# A helical minibinder against a DUF1642 domain-containing protein

The starting design is a 64-residue, three-helix minibinder that meets its target, a DUF1642 domain-containing protein, through helices 1 and 3.

Target sequence: MKNIEYEIAELELKKFFSLVDNDQMYYMPRCVVDKVWHEKLENEEEYKEFCRKYSEAYIQHKENKGEGILPWVPKYENKFGKLSPAWFTNEEGNVNTEIYDKYIKEGDIRVEWDCAPISTTD

Starting design: QEETYAEIVEEVTQEFKDKTPEEAKKLADEAIEEVKEENDDPEDVKNFADWLRILLRAHMKARQ

Computed backbone of the complex, before any changes:
């Protein structure tokens, strides 16, 4: 992953973790932010520290496949403003500019989400 | 403590909302030139520029 792409995706992951609570579903779309989440899961000690710094609780990584509008985006926008293009960038680093532009103009997005694989043990 | 490229992108983008399209483009170009002066890796500079250009284009579309 390129240095700037990683920095941007990591910043977005920090923001996402700061929003997570028990009041709604925090689906993670298939994007470069999720890629960074998977990479952080590879080192349990670092992942625990990341959760301690940026979220209220330890964030479990669960598979949840679906498609639709992300219900947490209004909370994100209230605190941070519009979503970064990182949320619309696939794991190969290609930005889906059509969907991003629709999000900016209309405010709603339809995305696909996967959680990370169920097993993170090696 | 040290400001990351991601944080710089966000700061520049926040300034866009008070700018005309031409002013926002000038701001983005100036930020890209500053990063070029500080970073010897042309791939990092290109990625920074690409992110700003995506955000600049979105700003222009939102004003239509």
């Amino acid at each position: 992953m390129k240095n700037i792409e990683y920095e941007i995706a990591e910043l977005e992951l920090k923001k996402f973790f700061s929003l997570v609570d028990n009041d709604q579903m925090y689906y993670m779309p298939r994007c470069v932010v999720d890629k960074v989440w998977h990479e952080k899961l590879e080192n349990e000690e670092e992942y625990k520290e990341f959760c301690r710094k940026y979220s209220e609780a330890y964030i479990q990584h669960k598979e949840n496949k679906g498609e639709g509008i992300l219900p947490w985006v209004p909370k994100y926008e209230n605190k941070f403003g519009k979503l970064s293009p990182a949320w619309f960038t696939n794991e190969e680093g290609n930005v889906n500019t059509e969907i991003y532009d629709k999000y900016i103009k209309e405010g709603d997005i339809r995305v696909e989400w996967d959680c990370a694989p169920i097993s993170t043990t090696d | 403590q040290e400001e990351t490229y991601a944080e710089i992108v966000e700061e520049v983008t926040q300034e866009f909302k008070d700018k005309t399209p031409e002013e926002a483009k000038k701001l983005a170009d100036e930020a890209i030139e500053e990063v070029k002066e500080e970073n010897d890796d042309p791939e990092d500079v290109k990625n920074f520029a690409d992110w700003l250009r995506i955000l600049l284009r979105a700003h222009m579309k939102a004003r239509q």

Binder helix 1 lies along the target's N-terminal helix, from Ile4 to Lys15. Helix 3 runs from the target's Lys2, past Pro85, to Tyr100, Asp101 and Ile104. All structures and binding effects here are model predictions, not laboratory measurements. Each trial is compared with the parent sequence, the best design up to that point.

## Helix 3 and the target's N-terminal helix

Trial 1 is F48L+A58Y+A62F. Binder Phe48 rests on target Ile4, Ala58 lies against target Tyr100 and Ile104, and Ala62 grazes that same isoleucine. The combination is predicted to impair binding, and no reliable complex emerges. Two aromatic rings may crowd a surface that accommodates alanines, though the swaps cannot be judged separately.

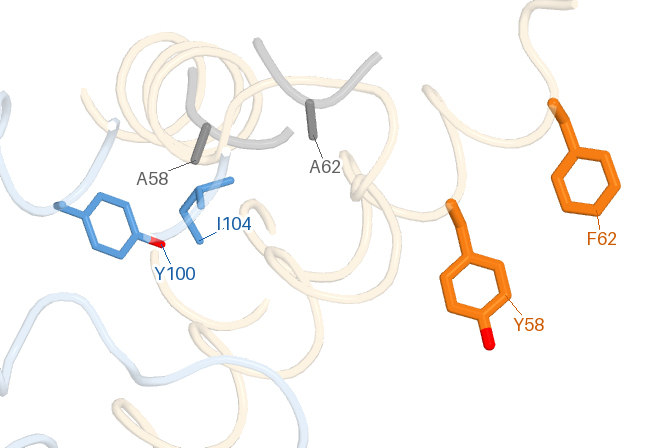
A58Y and A62F laid onto the parent's pose near target Tyr100 and Ile104, with old side chains gray, new ones orange and target residues blue. These views use one predicted model apiece and draw its polar contacts as dashes; the text follows the consensus of the predictions, so the two can differ.

Trial 2 is Y5L+V9F+N47T. Binder Tyr5 contacts target Ile4 and Glu7, Val9 has no steady partner, and Asn47 touches target Lys2 and Ile4. This set is expected to enhance affinity greatly and becomes the parent sequence. Leu5 stays on target Ile4, Phe9 reaches target Ile8 and Pro85, and Thr47 hydrogen-bonds to target Lys2. Binder Gln14 and Asp44 also gain hydrogen bonds to the target backbone. Covering the nonpolar patch at Ile8 and Pro85 plausibly helps, but no single swap can take the credit.

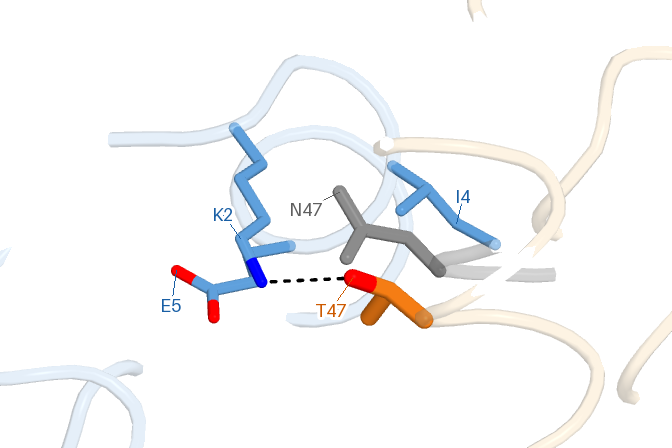
N47T beside target Lys2, Ile4 and Glu5.

Trial 3, L55S, replaces a binder leucine that leans on target Pro85 and Tyr100. Binding is predicted to improve, and the swap is carried forward. Ser55 still touches the target tyrosine and now hydrogen-bonds to it, while binder Gln14 gains a bond to the backbone of target Lys82. A small hydroxyl side chain may satisfy the tyrosine's polar group while letting the helices settle more comfortably.

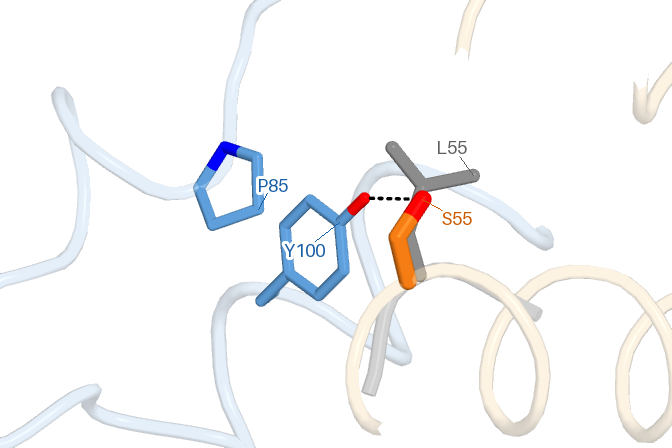
L55S near target Pro85 and Tyr100.

Trial 4 is L5E+T47S+S55A. Binder Leu5 and Thr47 both touch target Ile4, with Thr47 also bonded to target Lys2 and Ser55 to target Tyr100. Affinity is expected to be sharply reduced, and the model cannot place the binder with confidence. Putting a charge beside the isoleucine, trimming the threonine's methyl and removing the serine's hydroxyl could each contribute.

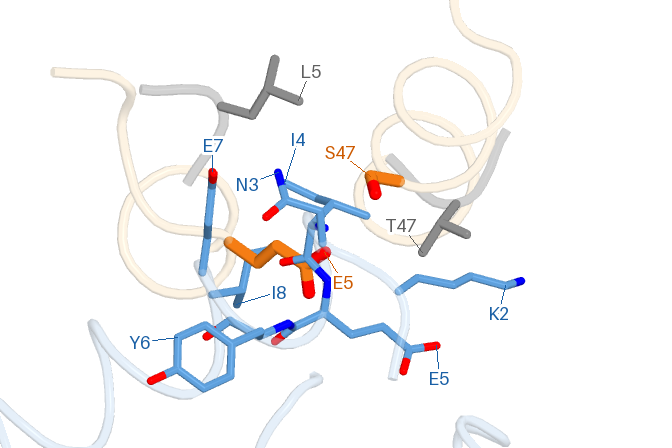
T47S and L5E laid onto the parent's pose along target residues Lys2 to Ile8.

Trial 5, D44F, changes a binder aspartate that touches target Asn3 and Ile4 and hydrogen-bonds to their backbone. The swap is predicted to impair binding. Phe44 touches the same residues but cannot make those bonds, and binder Thr47 loses its bond to target Lys2. Exposed backbone at the start of a helix likely prefers a hydrogen-bond acceptor to a nonpolar ring.

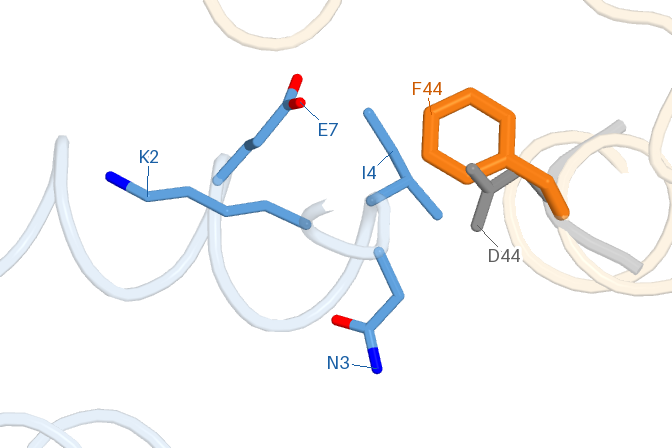
D44F near target Lys2, Asn3, Ile4 and Glu7.

Trial 6, S55E, replaces the binder serine bonded to target Tyr100. The prediction is for severely impaired binding. Glu55 keeps a hydrogen bond to the tyrosine, but binder Glu10 leaves target Leu11, and binder Gln14 loses its bond to target Lys82. The hydrogen bond alone is evidently not enough, and a longer, charged side chain may push the binder out of position.

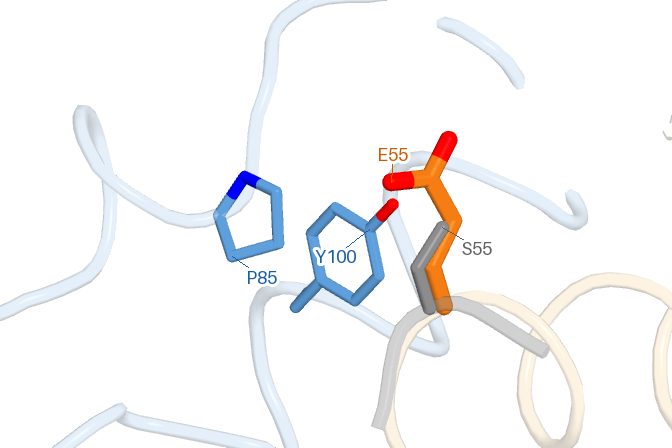
S55E near target Pro85 and Tyr100.

## Helix 1 and the binder's outer surface

Trial 7, E10D, shortens a binder glutamate that touches target Leu11 and forms a salt bridge with Lys15, close to the like-charged Glu12. It is expected to enhance affinity and joins the parent sequence. Asp10 has the same partners, so the contacts do not explain the gain. A shorter side chain might give up less flexibility on forming the salt bridge.

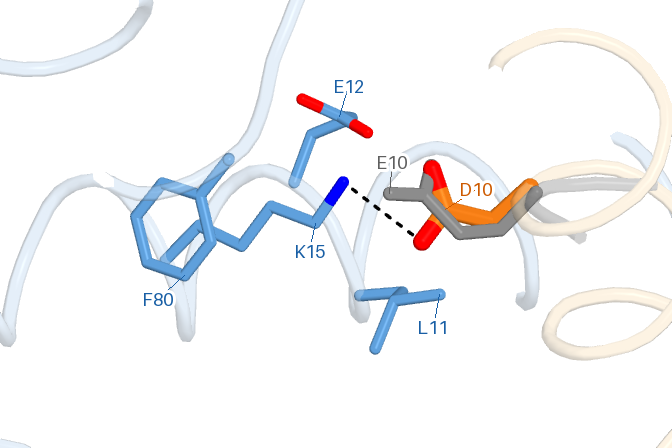
E10D among target Leu11, Glu12, Lys15 and Phe80.

Trial 8 is T13I, at a binder threonine with no lasting target contact. Predicted binding is essentially unchanged, so the parent sequence stays. Ile13 reaches target Ser84, and binder Ala6 touches target Leu11. A small polar serine probably offers isoleucine little nonpolar surface to bury.

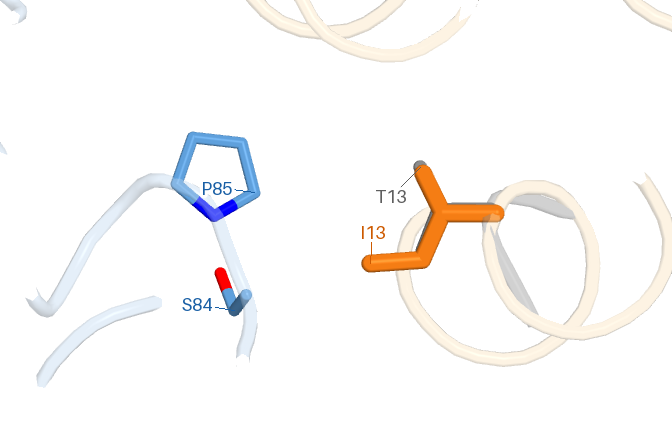
T13I near target Ser84 and Pro85.

Trial 9, D29K, reverses a charge on binder helix 2, where Asp29 has no target partner. Affinity is expected to stay about the same, and the swap is left behind. Lys29 likewise lies clear of the target, presumably too distant for its charge to matter.

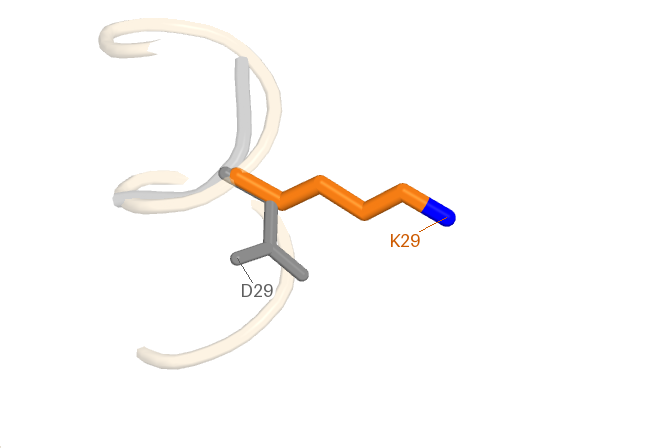
D29K, with no target residue close enough to be drawn.

Trial 10, D40P, alters a binder loop aspartate that makes no steady target contact. It has no appreciable effect on predicted binding and is not kept. Pro40 also stays off the interface, so any stiffening of the loop appears to count for little.

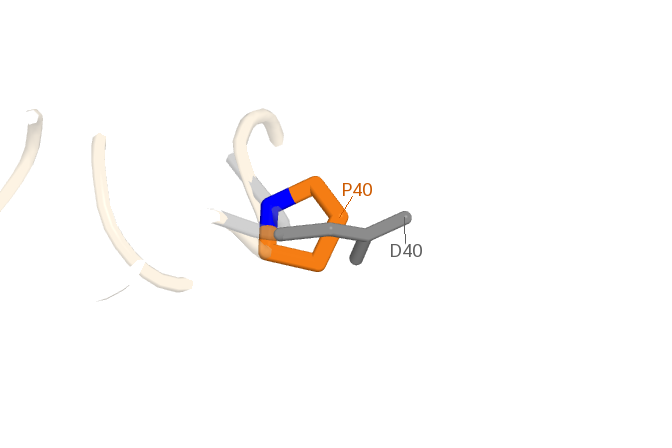
D40P, with no target residue near enough to show.

Trial 11 is E7D, where the binder's glutamate only brushes target Leu11. Expected affinity holds level, and the parent sequence stands. Binder Asp7 is just as marginal a contact, which probably makes side-chain length unimportant here.

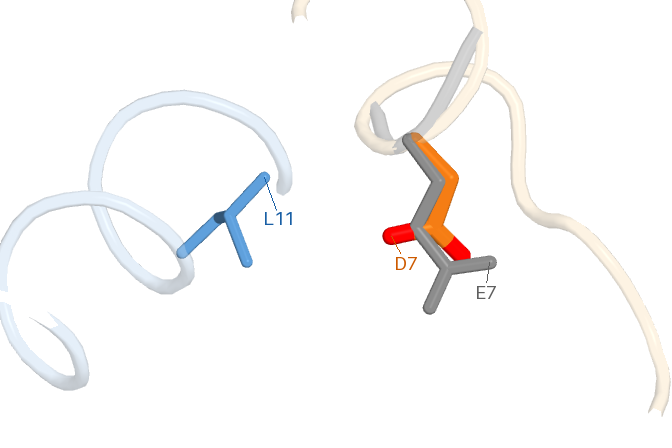
E7D beside target Leu11.

## The central patch and its flanks

Trial 12 is Q14W+W51V+K61N. Binder Gln14 touches target Gly81 and bonds to the Lys82 backbone. Binder Trp51 spans target Glu5, Ile8, Ala86, Thr89 and Val95, and Lys61 forms a salt bridge with target Asp101. Together the swaps are expected to reduce affinity. Trp14 only skims target Phe80 and Gly81, Val51 reaches just Pro85, and Asn61 has no steady partner. The lost tryptophan surface is a likely cost, but it cannot be separated from the lost polar links.

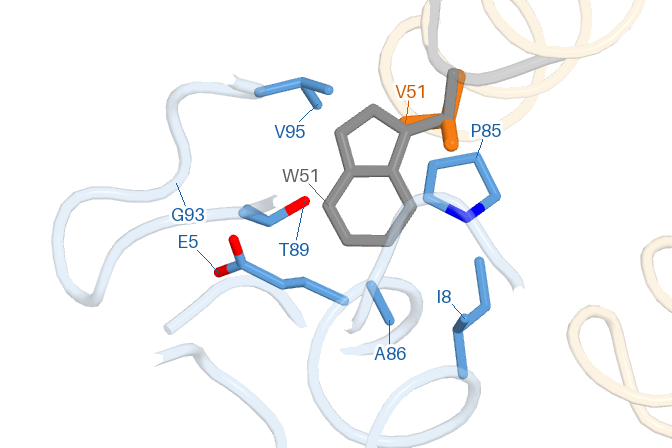
W51V amid target Glu5, Ile8, Pro85, Ala86, Thr89, Gly93 and Val95.

Trial 13, D44Q, replaces the binder aspartate that now touches target Ile4 and bonds to its backbone. Binding is predicted to be much the same, and the aspartate stays. Gln44 preserves the bond and also touches target Asn3. Together with D44F, this suggests the site favors an acceptor but does not require a charge.

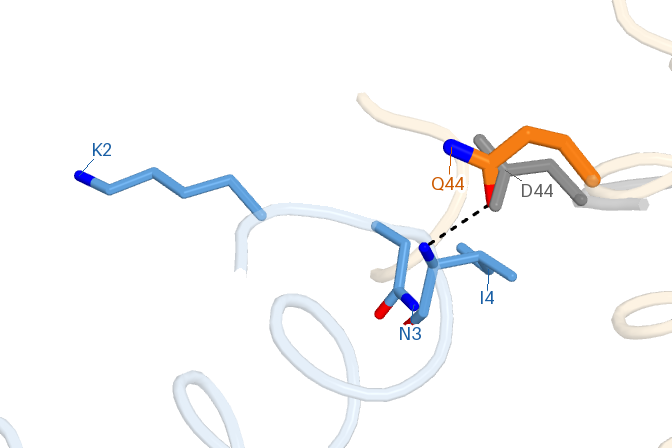
D44Q near target Lys2, Asn3 and Ile4.

Trial 14 is F9Y+E43Y+S55Y. Binder Phe9 covers target Ile8 and Pro85, Glu43 pairs with target Lys2, and Ser55 bonds to target Tyr100. The trio is predicted to impair binding substantially. Tyr9 keeps only target Ile8, Tyr43 trades the salt bridge for contact with target Asn3 and a hydrogen bond to Glu5, and Tyr55 shifts to target Pro85. Binder Gln14 loses its hold too. Bulk at position 55 would fit the earlier results, though the other swaps may share the blame.

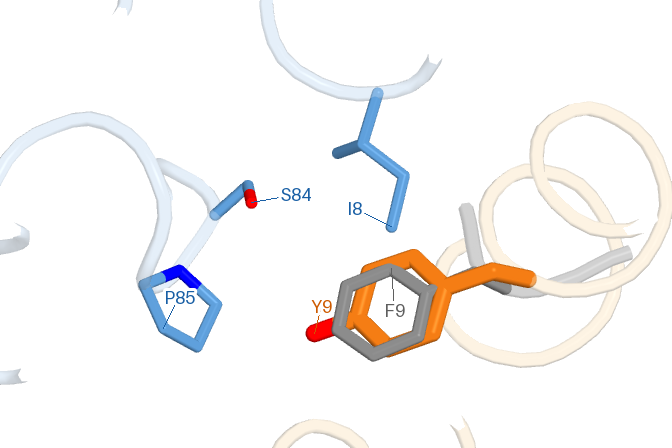
F9Y near target Ile8, Ser84 and Pro85.

Trial 15, F9L, removes the binder ring that lies on target Ile8 and Pro85. Little change in affinity is expected, and phenylalanine is retained. Leu9 touches only the isoleucine, while binder Trp51 and Ile54 pick up the proline. A few other contacts lapse, including binder Asp44's backbone bond. Neighbors apparently compensate, so a ring is not essential.

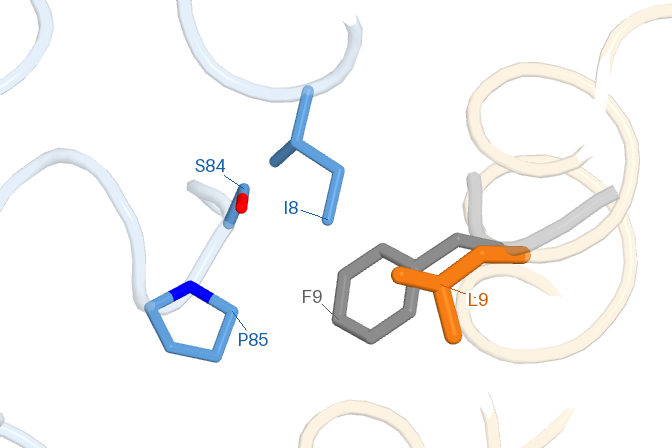
F9L near target Ile8, Ser84 and Pro85.

Trial 16 is A6Y+Q14D+A58I. Binder Ala6 sits against target Glu7 and Ile8, Gln14 against target Gly81 and Lys82, and Ala58 against target Tyr100, Asp101 and Ile104. A steep reduction in affinity is expected, with no dependable binding arrangement found. Both alanines probably occupy tight spaces, and aspartate may be too short to replace the glutamine's bond, but none of these effects is isolated.

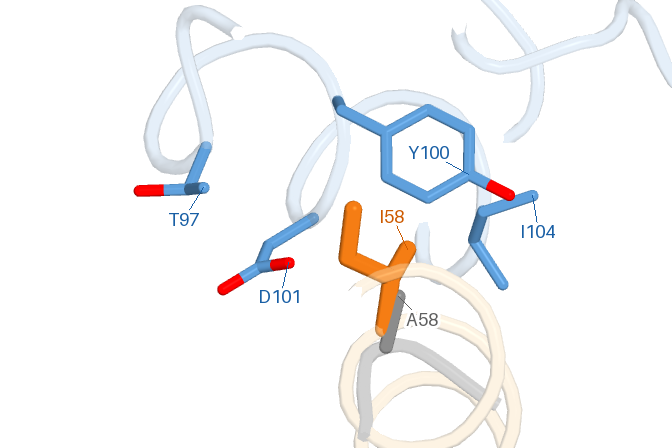
A58I laid onto the parent's pose near target Thr97, Tyr100, Asp101 and Ile104.

Trial 17, I54V, trims a binder isoleucine that contacts target Val95, Thr97 and Tyr100. The swap is predicted to be neutral for binding and is not adopted. Val54 loses the target threonine but keeps the valine and tyrosine, which probably supply most of the useful nonpolar contact.

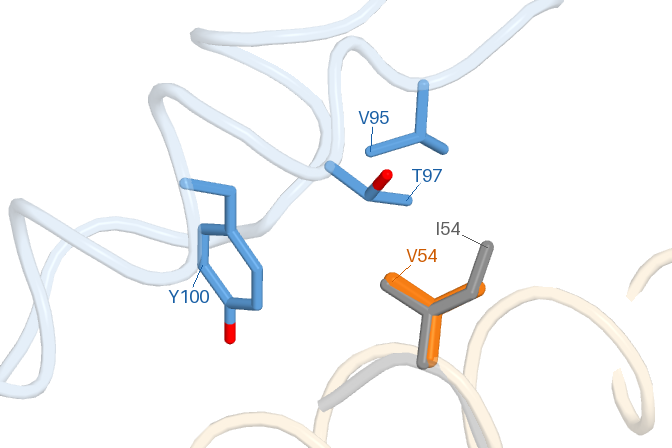
I54V near target Val95, Thr97 and Tyr100.

Trial 18 is F9R+T47V+F48A. Binder Phe9 lies on target Ile8 and Pro85, while Thr47 touches target Ile4 and Phe48 just reaches it. Binding is predicted to be heavily impaired, and the binder's placement becomes uncertain. Arginine brings a charge to a nonpolar patch, and losing Phe48 could loosen the binder's own core, though the individual effects remain unresolved.

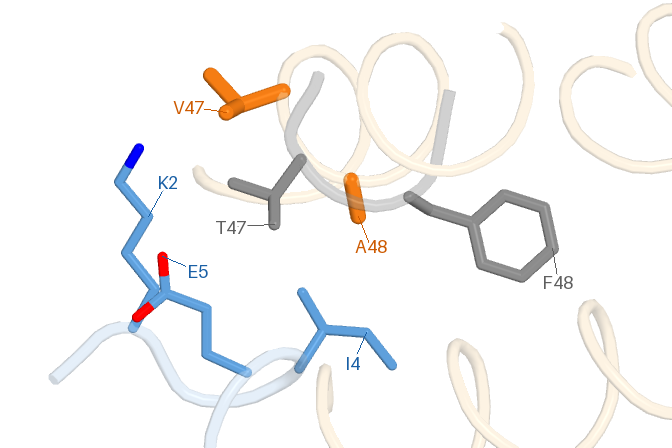
T47V and F48A laid onto the parent's pose near target Lys2, Ile4 and Glu5.

## The whole interface

The best design is the parent sequence from trial 7, carrying Y5L+V9F+E10D+N47T+L55S. Its interface is modelled with confidence, and it is expected to have far higher affinity than the starting design.

Final design: QEETLAEIFDEVTQEFKDKTPEEAKKLADEAIEEVKEENDDPEDVKTFADWLRISLRAHMKARQ

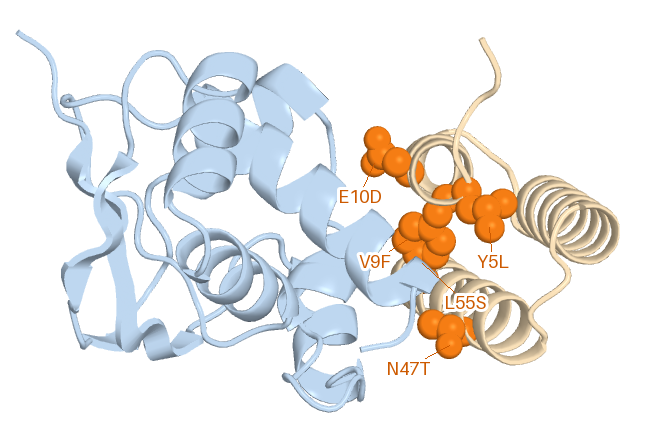
The final complex, with the target pale blue, the binder pale orange and the side chains that differ from the start as orange spheres.

The predictions favor a nonpolar center. Binder Leu5 and Thr47 cover target Ile4, phenylalanine or leucine at position 9 covers target Ile8, and Trp51 reaches from there to target Ala86 and Val95. Isoleucine or valine at binder position 54 meets target Val95 and Tyr100. Next to it, position 55 does best with a small hydroxyl side chain bonded to that tyrosine.

Around the rim, the predictions favor aspartate at binder position 10 for target Lys15, and an acceptor such as aspartate or glutamine at 44 for the target's N-terminal backbone. The best design also keeps binder Gln14 on the backbone of target Lys82, and salt bridges from binder Glu43 and Lys61 to target Lys2 and Asp101, although these were changed only in combinations.

The clearest things to avoid are glutamate at binder position 55 and phenylalanine at 44. On the weaker evidence of combined swaps, the predictions also disfavor charges at binder positions 5 and 9, a small residue at 51, and bulk in place of the alanines at 6, 58 and 62.